Student: A lone tryptophan sits in a loop at this site on tRNA pseudouridine synthase from Flavobacteriaceae. The binder is an antibody Fv.

Target: MACPEEVDLNHRLKTNKLRYFIELSYNGKNYHGWQIQPNAISIQEVLEQVLTTLLRTRIGVVGAGRTDAGVHATQIFAHFDSENSLDEKEFVYKLNSILPKTIVVANVSSV

Starting design: VH: QVQLVQSGAEVKKPGASVKVSCKASGYTFTDSGMSWVRQAPGQGLEWMGVIDTDGDTTYAQKLQGRVTMTTDTSTSTAYMELRSLRSDDTAVYYCARLDLVGMTVWGQGTTVTVSS VL: DIQMTQSPSSLSASVGDRVTITCRASEDIRYYLSWYQQKPGKAPKLLIYAAIVLRTGVPSRFSGSGSGTDFTLTISSLQPEDFATYYCQQDDDGPTFGQGTKLEIK

This is the structural model for those sequences.
């Protein structure tokens, strides 16, 4: 028996987001911290803007952890939700082609 | 609020030097690098160089040897000195805070006129 | 040095028009291109970075496209406050600006 498909499908797609874990590192000298600052752009804000651009809808990013990985290097873990499934390797490639050179994404994986 | 306030206009003769100051407020001065850009009258923008948070500098090839960029963290002030001035150095000189994505905050500009 | 060439050098358009400004890099710069707006007597303002990413607070009528060597800034419905000179800037290797495009509103 078929569901009433177009209205119900649209609600399901909007409420059934897929969670992705993202691992990245920042390596540079002109870095402000992870979180959005009212007077300076942060790594979180840049990542949100890039994700919003690539996924064509507002994407919020939530920080999950941070470690030092070298003299000017910081490793950052975060997650975001996507309405559609991602080709994870292709998406890592896209992110690394657009993000500032000082930010490198190592992994995007479904949770 | 984030602000970059530059020193006032200068008139110089060829062969002299000029030192433009750029005082920062409203953010932690040591968290961002500072770029310098100039614009000759009726012309486009020309990148001059950058001083990063560790005090390391990179200058435009055209200006290498004539320009020095420094900072004084105790006063939150960046400086750009251009030596051996020529008439074609006449321009408005801007400081701009460098963020992850580019030059996001700019000073008001300092007019430097080089004439005999 | 990577040279950046803008086209056209100037243009006139009416409010409501769709305006397109192009920028060509002398070598592949991937997405490392920014667009700046400068009004007379004012410092430049960053509009778009990474060729396509709109900075927070910039009106959505502005958009960027392209990668590699050919880039475009588009204003979808021109407003009176968009009268300005627009500069592209590569940020791949030793930043360089294009020569600028002066946009005049009729």
């Amino acid at each position: 028996m078929a569901c009433p498909e177009e209205v119900d499908l649209n609600h399901r797609l909007k409420t059934n987001k897929l969670r992705y874990f993202i691992e990245l590192s920042y390596n540079g000298k002109n870095y402000h911290g992870w979180q959005i600052q009212p007077n300076a752009i942060s790594i979180q804000e840049v990542l949100e803007q890039v994700l919003t651009t690539l996924l064509r809808t507002r994407i919020g990013v939530v920080g999950a952890g941070r470690t030092d990985a070298g003299v000017h290097a910081t490793q950052i873990f975060a997650h975001f939700d996507s309405e559609n499934s991602l080709d994870e390797k292709e998406f890592v490639y896209k992110l690394n082609s657009i993000l500032p050179k000082t930010i490198v994404v190592a992994n995007v994986s479904s949770v | 609020q984030v602000q970059l306030v530059q020193s006032g206009a200068e008139v110089k003769k060829p062969g002299a030097s000029v030192k433009v100051s750029c005082k920062a407020s409203g953010y932690t001065f040591t968290d961002s690098g500072m770029s310098w850009v100039r614009q000759a009258p009726g012309q486009g923008l020309e990148w001059m160089g950058v001083i990063d948070t560790d005090g390391d500098t990179t200058y435009a090839q055209k200006l290498q040897g004539r320009v020095t960029m420094t900072t004084d963290t105790s006063t939150s002030t960046a400086y750009m000195e251009l030596r051996s001035l020529r008439s074609d150095d006449t321009a408005v000189y801007y400081c701009a805070r460098l963020d992850l994505v580019g030059m996001t905050v700019w000073g008001q500009g300092t007019t430097v006129t080089v004439s005999s | 040095d990577i040279q950046m060439t803008q086209s056209p050098s100037s243009l006139s358009a009416s409010v409501g028009d769709r305006v397109t400004i192009t920028c060509r890099a002398s070598e592949d710069i991937r997405y490392y291109l920014s667009w700046y707006q400068q009004k007379p007597g004012k410092a430049p303002k960053l509009l778009i970075y990474a060729a396509i990413v709109l900075r927070t607070g910039v009106p959505s009528r502005f958009s960027g496209s392209g990668s590699g060597t050919d880039f475009t800034l588009t204003i979808s419905s021109l407003q009176p406050e968009d009268f300005a000179t627009y500069y592209c800037q590569q940020d791949d290797d030793g930043p360089t600006f294009g020569q600028g495009t002066k946009l005049e509103i009729k």

How should I read the results?

Tutor: The structures are predicted, and every effect comes from comparing modelled interfaces, not from measurement. H: and L: mark the binder's heavy and light chains, each numbered sequentially. Unprefixed residues, like that tryptophan, W34, or the histidine H32, are the target's. Each mutant is built on and compared with the template, the best design so far.

Student: Does H:G26→I + L:I52→T weaken or strengthen predicted binding?

Tutor: It weakens it greatly. In the template, H:G26 in CDR-H1 grazes N39, and L:I52 in CDR-L2 rests against helix residue T53. The mutant has no reliable placement, so its contacts cannot tell us which mutation hurts.

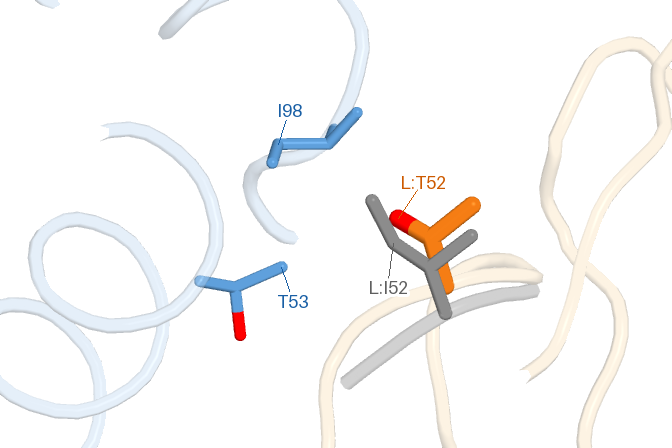
L:I52→T near T53 and I98, with the old side chain gray, the new one orange and target residues blue. Each close-up shows one of several predicted models, with close polar atoms joined by dashes; some don't hold up in repeat predictions, and the text doesn't count them.

Student: How does L:Y32→N + L:I52→R change predicted affinity?

Tutor: It lowers it sharply, again without a trustworthy pose. The CDR-L1 ring that leans on K101 is gone, and a charge replaces the hydrocarbon against T53. Either could matter.

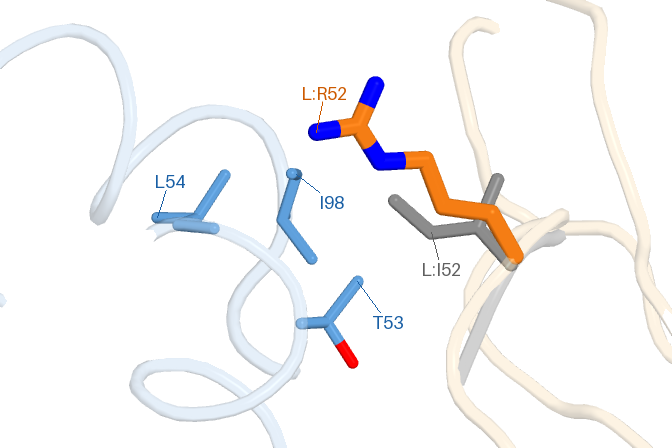
L:I52→R beside T53, L54 and I98.

Student: Is H:V101→Y + L:Y32→W predicted to bind worse than the template?

Tutor: Yes, worse. In CDR-H3, valine touches I41 and V46, while tyrosine keeps only V46. Tryptophan still meets K101, but the binder shifts, perhaps to accommodate the larger side chains.

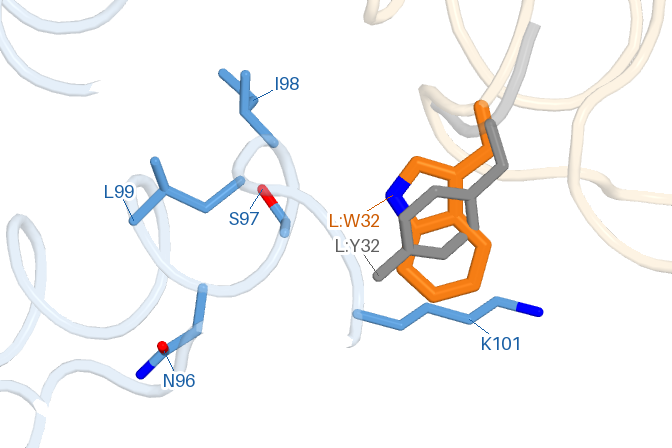
L:Y32→W near N96, L99 and K101.

Student: Should I expect L:Y32→R + L:I52→K to leave binding intact or change it?

Tutor: Expect a change for the worse. Arginine keeps the K101 contact, reaches P100 and hydrogen-bonds to the L99 backbone. Lysine still touches T53, but H:L100 loses Y26, which may offset those gains.

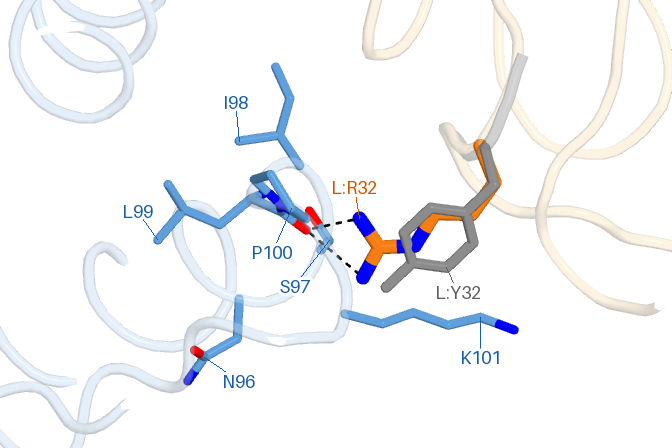
L:Y32→R beside L99, P100 and K101.

Student: Does H:T30→N + L:Y32→R weaken or strengthen modelled binding?

Tutor: It strengthens it, and this becomes the template. Arginine again touches K101 and bonds to the L99 backbone, whose carbonyl suits a long hydrogen-bond donor. Like-charged L:R30 also stops crowding K101. Neither residue at H:30, in CDR-H1, has a lasting contact. I suspect L:I52→K was the previous mutant's burden, though arginine is never tested alone.

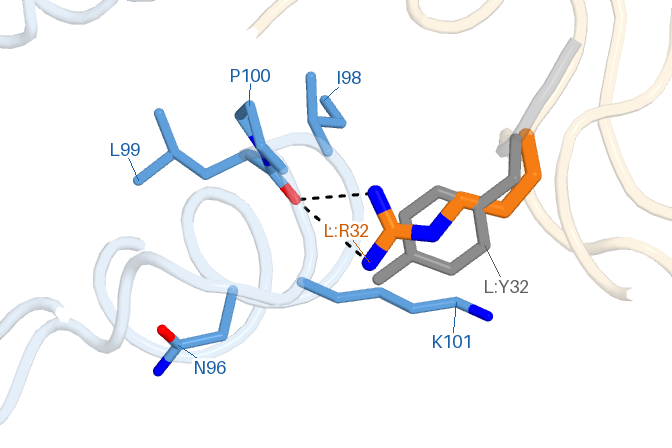
L:Y32→R with N96, L99 and K101.

Student: How does H:D52→A + L:R30→W change computed affinity?

Tutor: It lowers it greatly. Alanine gives up a faint CDR-H2 contact with N30, while tryptophan in CDR-L1 trades a brush with K101 for packing against S97. The damage may lie elsewhere: H:G26 loses its bond to N39, H:D99 loses I41, H:V101 loses V46, and L:R32 comes charge to charge with K101.

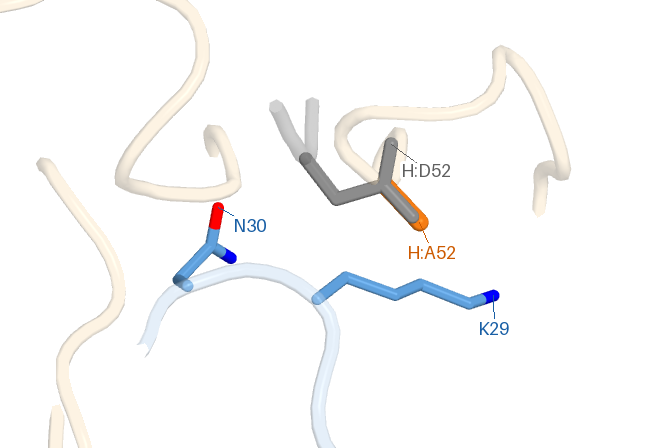
H:D52→A near K29 and N30.

Student: Is H:V101→D + L:Y49→N predicted to bind worse than the template?

Tutor: Yes, far worse, with no dependable pose. Aspartate is probably a poor partner for hydrophobic I41 and V46. Asparagine may also be too short to replace the framework tyrosine, which lies against Q49 and hydrogen-bonds to it.

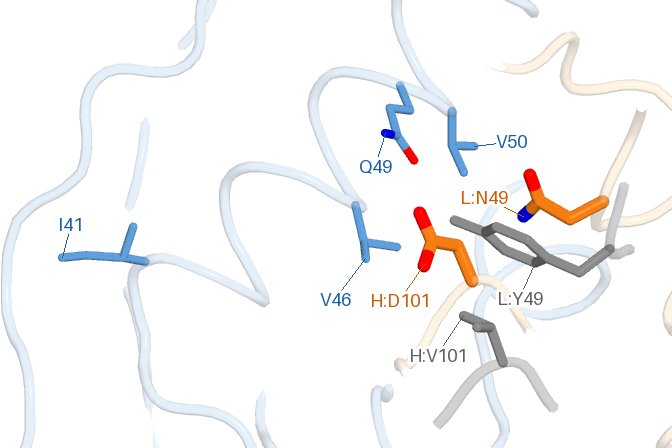
H:V101→D + L:Y49→N near I41, V46 and Q49.

Student: Should I expect L:Y31→D + L:Y49→F to preserve binding or change it?

Tutor: Expect it to get much worse. L:Y31 in CDR-L1 bonds to K94 and covers S97 and I98; aspartate loses the bond and hardly reaches that helix. Phenylalanine still touches Q49 but lacks the hydroxyl to bond with it. H:G26 also loses its N39 bond, and new CDR-L2 contacts with Q49, T53 and I98 evidently do not compensate.

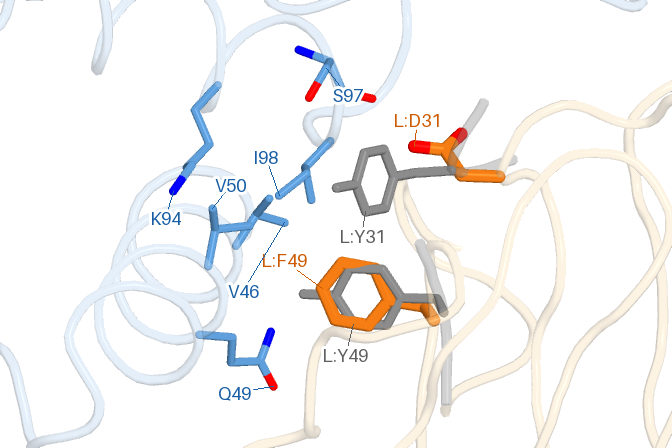
L:Y31→D + L:Y49→F beside Q49, K94, S97 and I98.

Student: Does H:L100→W + L:D92→E weaken or strengthen predicted binding?

Tutor: It weakens it. The CDR-H3 leucine nestles against Y31, I43 and V46. Tryptophan keeps these, spreads to residues including Y26, P100 and I103, and bonds to the H32 backbone. However, glutamate in CDR-L3 loses the K101 salt bridge, keeping only the backbone bond, while H:S32 loses its H32 bond and H:V101 loses V46. Broader contact at one position need not improve the whole.

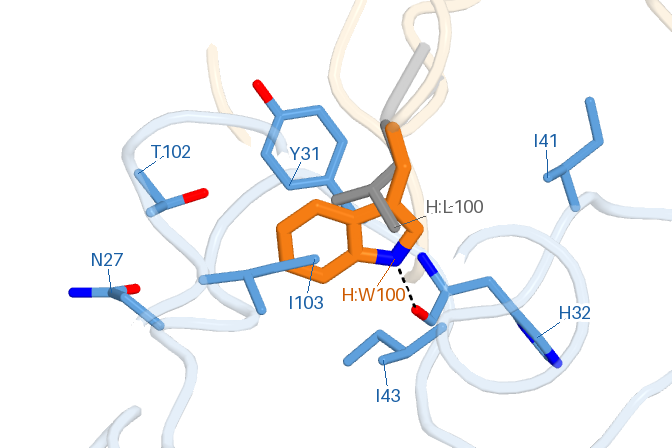
H:L100→W among Y31, H32, I43 and I103.

Student: How does H:R97→Y + L:Y49→L change modelled affinity?

Tutor: It lowers it. H:R97, at the base of CDR-H3, bonds to the N39 backbone and touches A40; tyrosine merely skims A40. Leucine cannot hydrogen-bond to Q49 and scarcely meets it. The H:S32 bond to H32 and the H:D54 salt bridge with K29 go too, so lost polar contacts are a plausible cause.

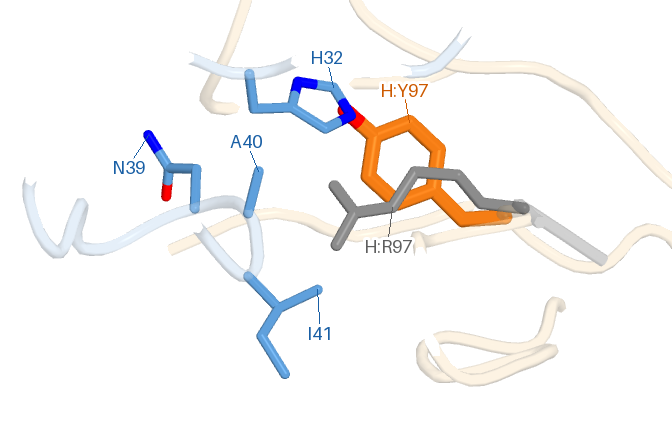
H:R97→Y beside N39 and A40.

Student: Is L:Y31→D + L:Y49→I predicted to bind worse than the template?

Tutor: Yes, much worse, and the mutant cannot be placed with confidence. The tyrosines that bond to K94 and Q49 are both removed. Both mutants with L:Y31→D fare very badly, but each also changes L:Y49, so the blame stays shared.

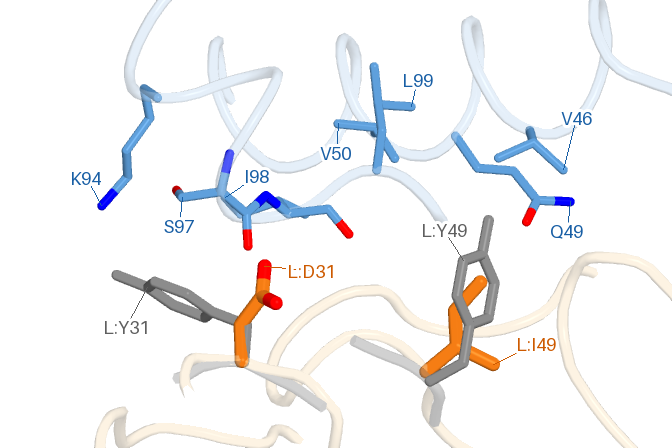
L:Y31→D + L:Y49→I laid onto the template's pose, near Q49, K94, S97 and I98.

Student: Should I expect H:L100→V + L:D92→G to leave binding intact?

Tutor: No, the prediction worsens. The shorter valine keeps Y31 and finds P100 but loses I43 and V46. Glycine gives up both the salt bridge and the backbone bond to K101. Either loss could account for it.

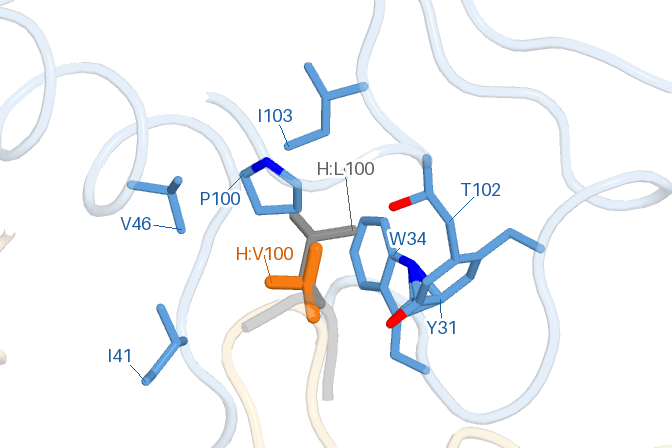
H:L100→V near Y31, V46 and P100.

Student: Does H:D52→I + H:L100→I weaken or strengthen computed binding?

Tutor: It weakens it. H:I52 sits more firmly against N30 than aspartate does, while H:I100 keeps Y31 and V46 but loses I43. With L:D92 untouched this time, leucine's shape may matter, though H:D52→I could contribute.

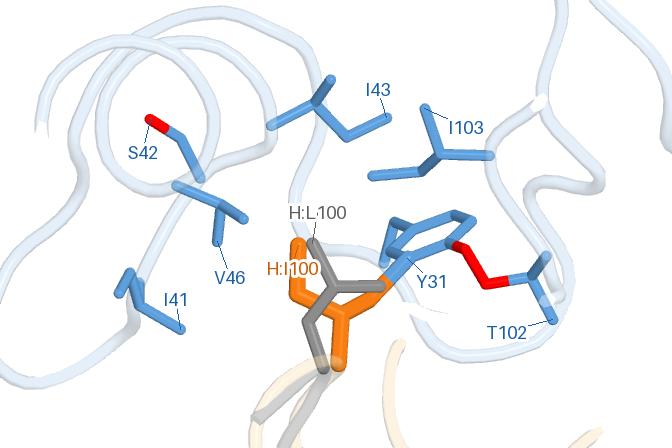
H:L100→I beside Y31, I43 and V46.

Student: How does H:D31→F + L:R30→D change predicted affinity?

Tutor: It raises it, making this the template. In CDR-H1, phenylalanine keeps aspartate's contact with H32 and adds a backbone-to-backbone bond with Y31. L:30 goes from grazing K101 to grazing S97. A ring may cover histidine better, and an acid may suit the neighborhood of K101, which L:R32's charge now approaches. The two effects are not separated.

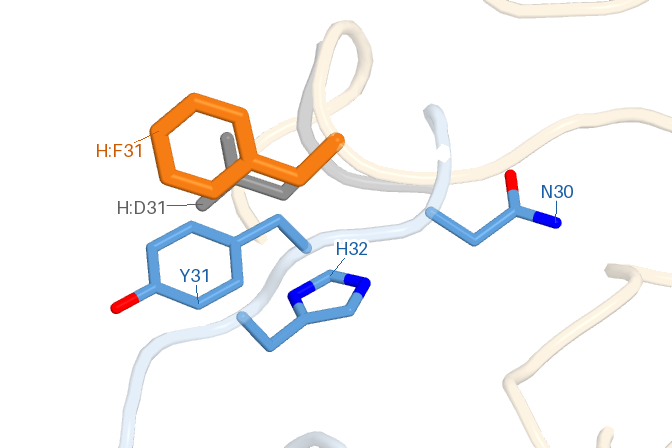
H:D31→F near N30, Y31 and H32.

Student: Is H:T58→D + L:R55→Y + L:G94→S predicted to bind worse than the template?

Tutor: No, better, and it becomes the template. L:R55 in CDR-L2 has no persistent contact, whereas tyrosine lies against hydrophobic I41. H:58 in CDR-H2 and L:94 in CDR-L3 stay off the target. CDR-H1 rearranges, with H:F31 gaining Q37 as bonds to N30, Y31 and H32 disappear. The new tyrosine is the most direct explanation, but it is not isolated.

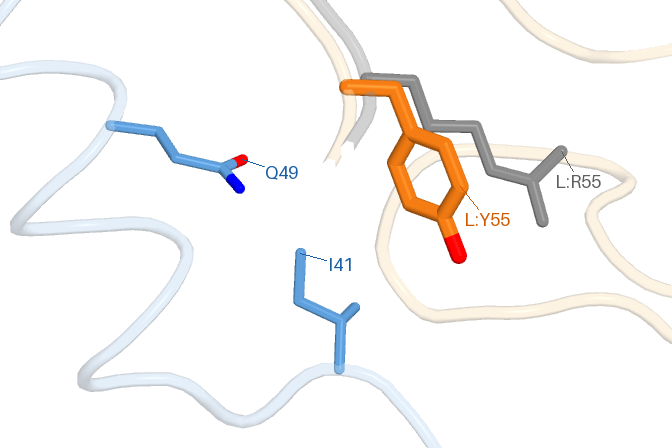
L:R55→Y beside I41 and Q49.

Student: Should I expect H:F31→D + L:Y31→L to preserve binding or change it?

Tutor: Expect a large change for the worse. In this template, H:F31 touches Q35, Q37, A69 and G70, and its backbone bonds to both glutamines; aspartate only brushes those two. Leucine keeps S97 and I98 but cannot bond to K94. The binder shifts, H:V101 loses I41 and L:R32 loses its L99 bond, suggesting that one or both rings steady the pose.

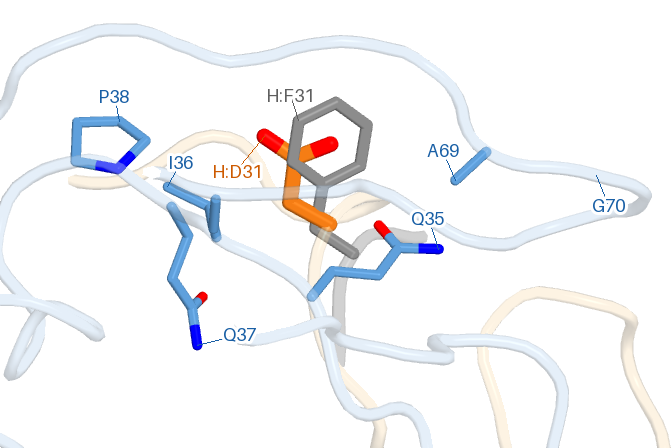
H:F31→D near Q35, Q37, A69 and G70.

Student: Does H:D99→I + L:D91→Y weaken or strengthen predicted binding?

Tutor: It weakens it greatly. In CDR-H3, isoleucine keeps I41 and adds A40 but loses the backbone bond to Y31. L:91 in CDR-L3 only skims K101 either way, and L:R32 loses its L99 bond. These changes do not fully explain so large a drop.

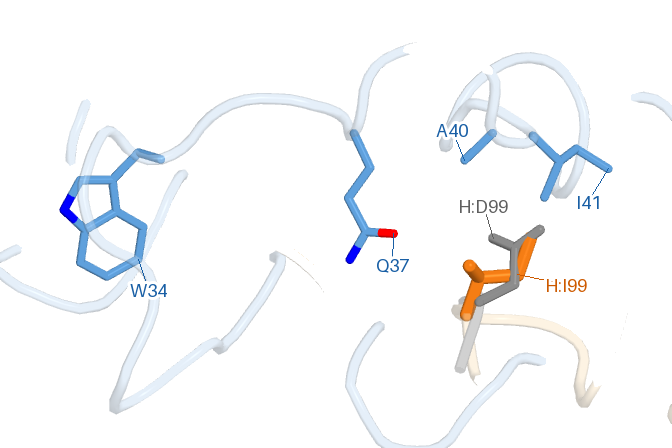
H:D99→I beside A40 and I41.

Student: Which design is best overall?

Tutor: The one carrying H:T30→N + H:D31→F + H:T58→D + L:R30→D + L:Y32→R + L:R55→Y + L:G94→S. It is predicted to bind far better than the start, with a confidently modelled interface.

Final design: VH: QVQLVQSGAEVKKPGASVKVSCKASGYTFNFSGMSWVRQAPGQGLEWMGVIDTDGDTDYAQKLQGRVTMTTDTSTSTAYMELRSLRSDDTAVYYCARLDLVGMTVWGQGTTVTVSS VL: DIQMTQSPSSLSASVGDRVTITCRASEDIDYRLSWYQQKPGKAPKLLIYAAIVLYTGVPSRFSGSGSGTDFTLTISSLQPEDFATYYCQQDDDSPTFGQGTKLEIK

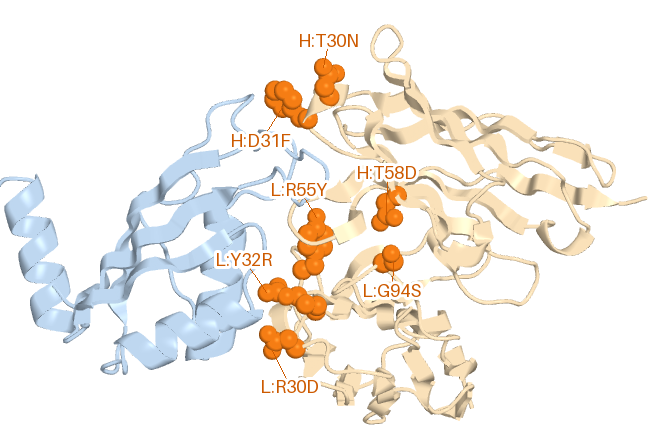
The final complex, with the target pale blue, the binder pale orange and side chains that differ from the start as orange spheres.

Student: What does this target want from a binder?

Tutor: Since mutations come in groups, each preference is an inference. The predictions favor medium-sized aliphatic side chains at the hydrophobic center: H:L100 against W34, I43 and V46, and H:V101 against I41 and V46. L:I52 similarly suits T53 and I98. Around them they favor rings: H:F31 by Q35 and Q37, L:Y55 on I41, and tyrosines at L:31 and L:49 that can bond to K94 and Q49.

They also favor arginines that reach the target's backbone, H:R97 to N39 and L:R32 to N96 and L99, with L:D92 pairing with K101. H:D52 and H:D99 are worth keeping for their bonds to H32 and Y31.

They argue against resizing H:L100 or H:V101, putting polar or charged groups at H:101 or L:52, replacing the hydrogen-bonding tyrosines, and adding bulk at the cost of existing bonds.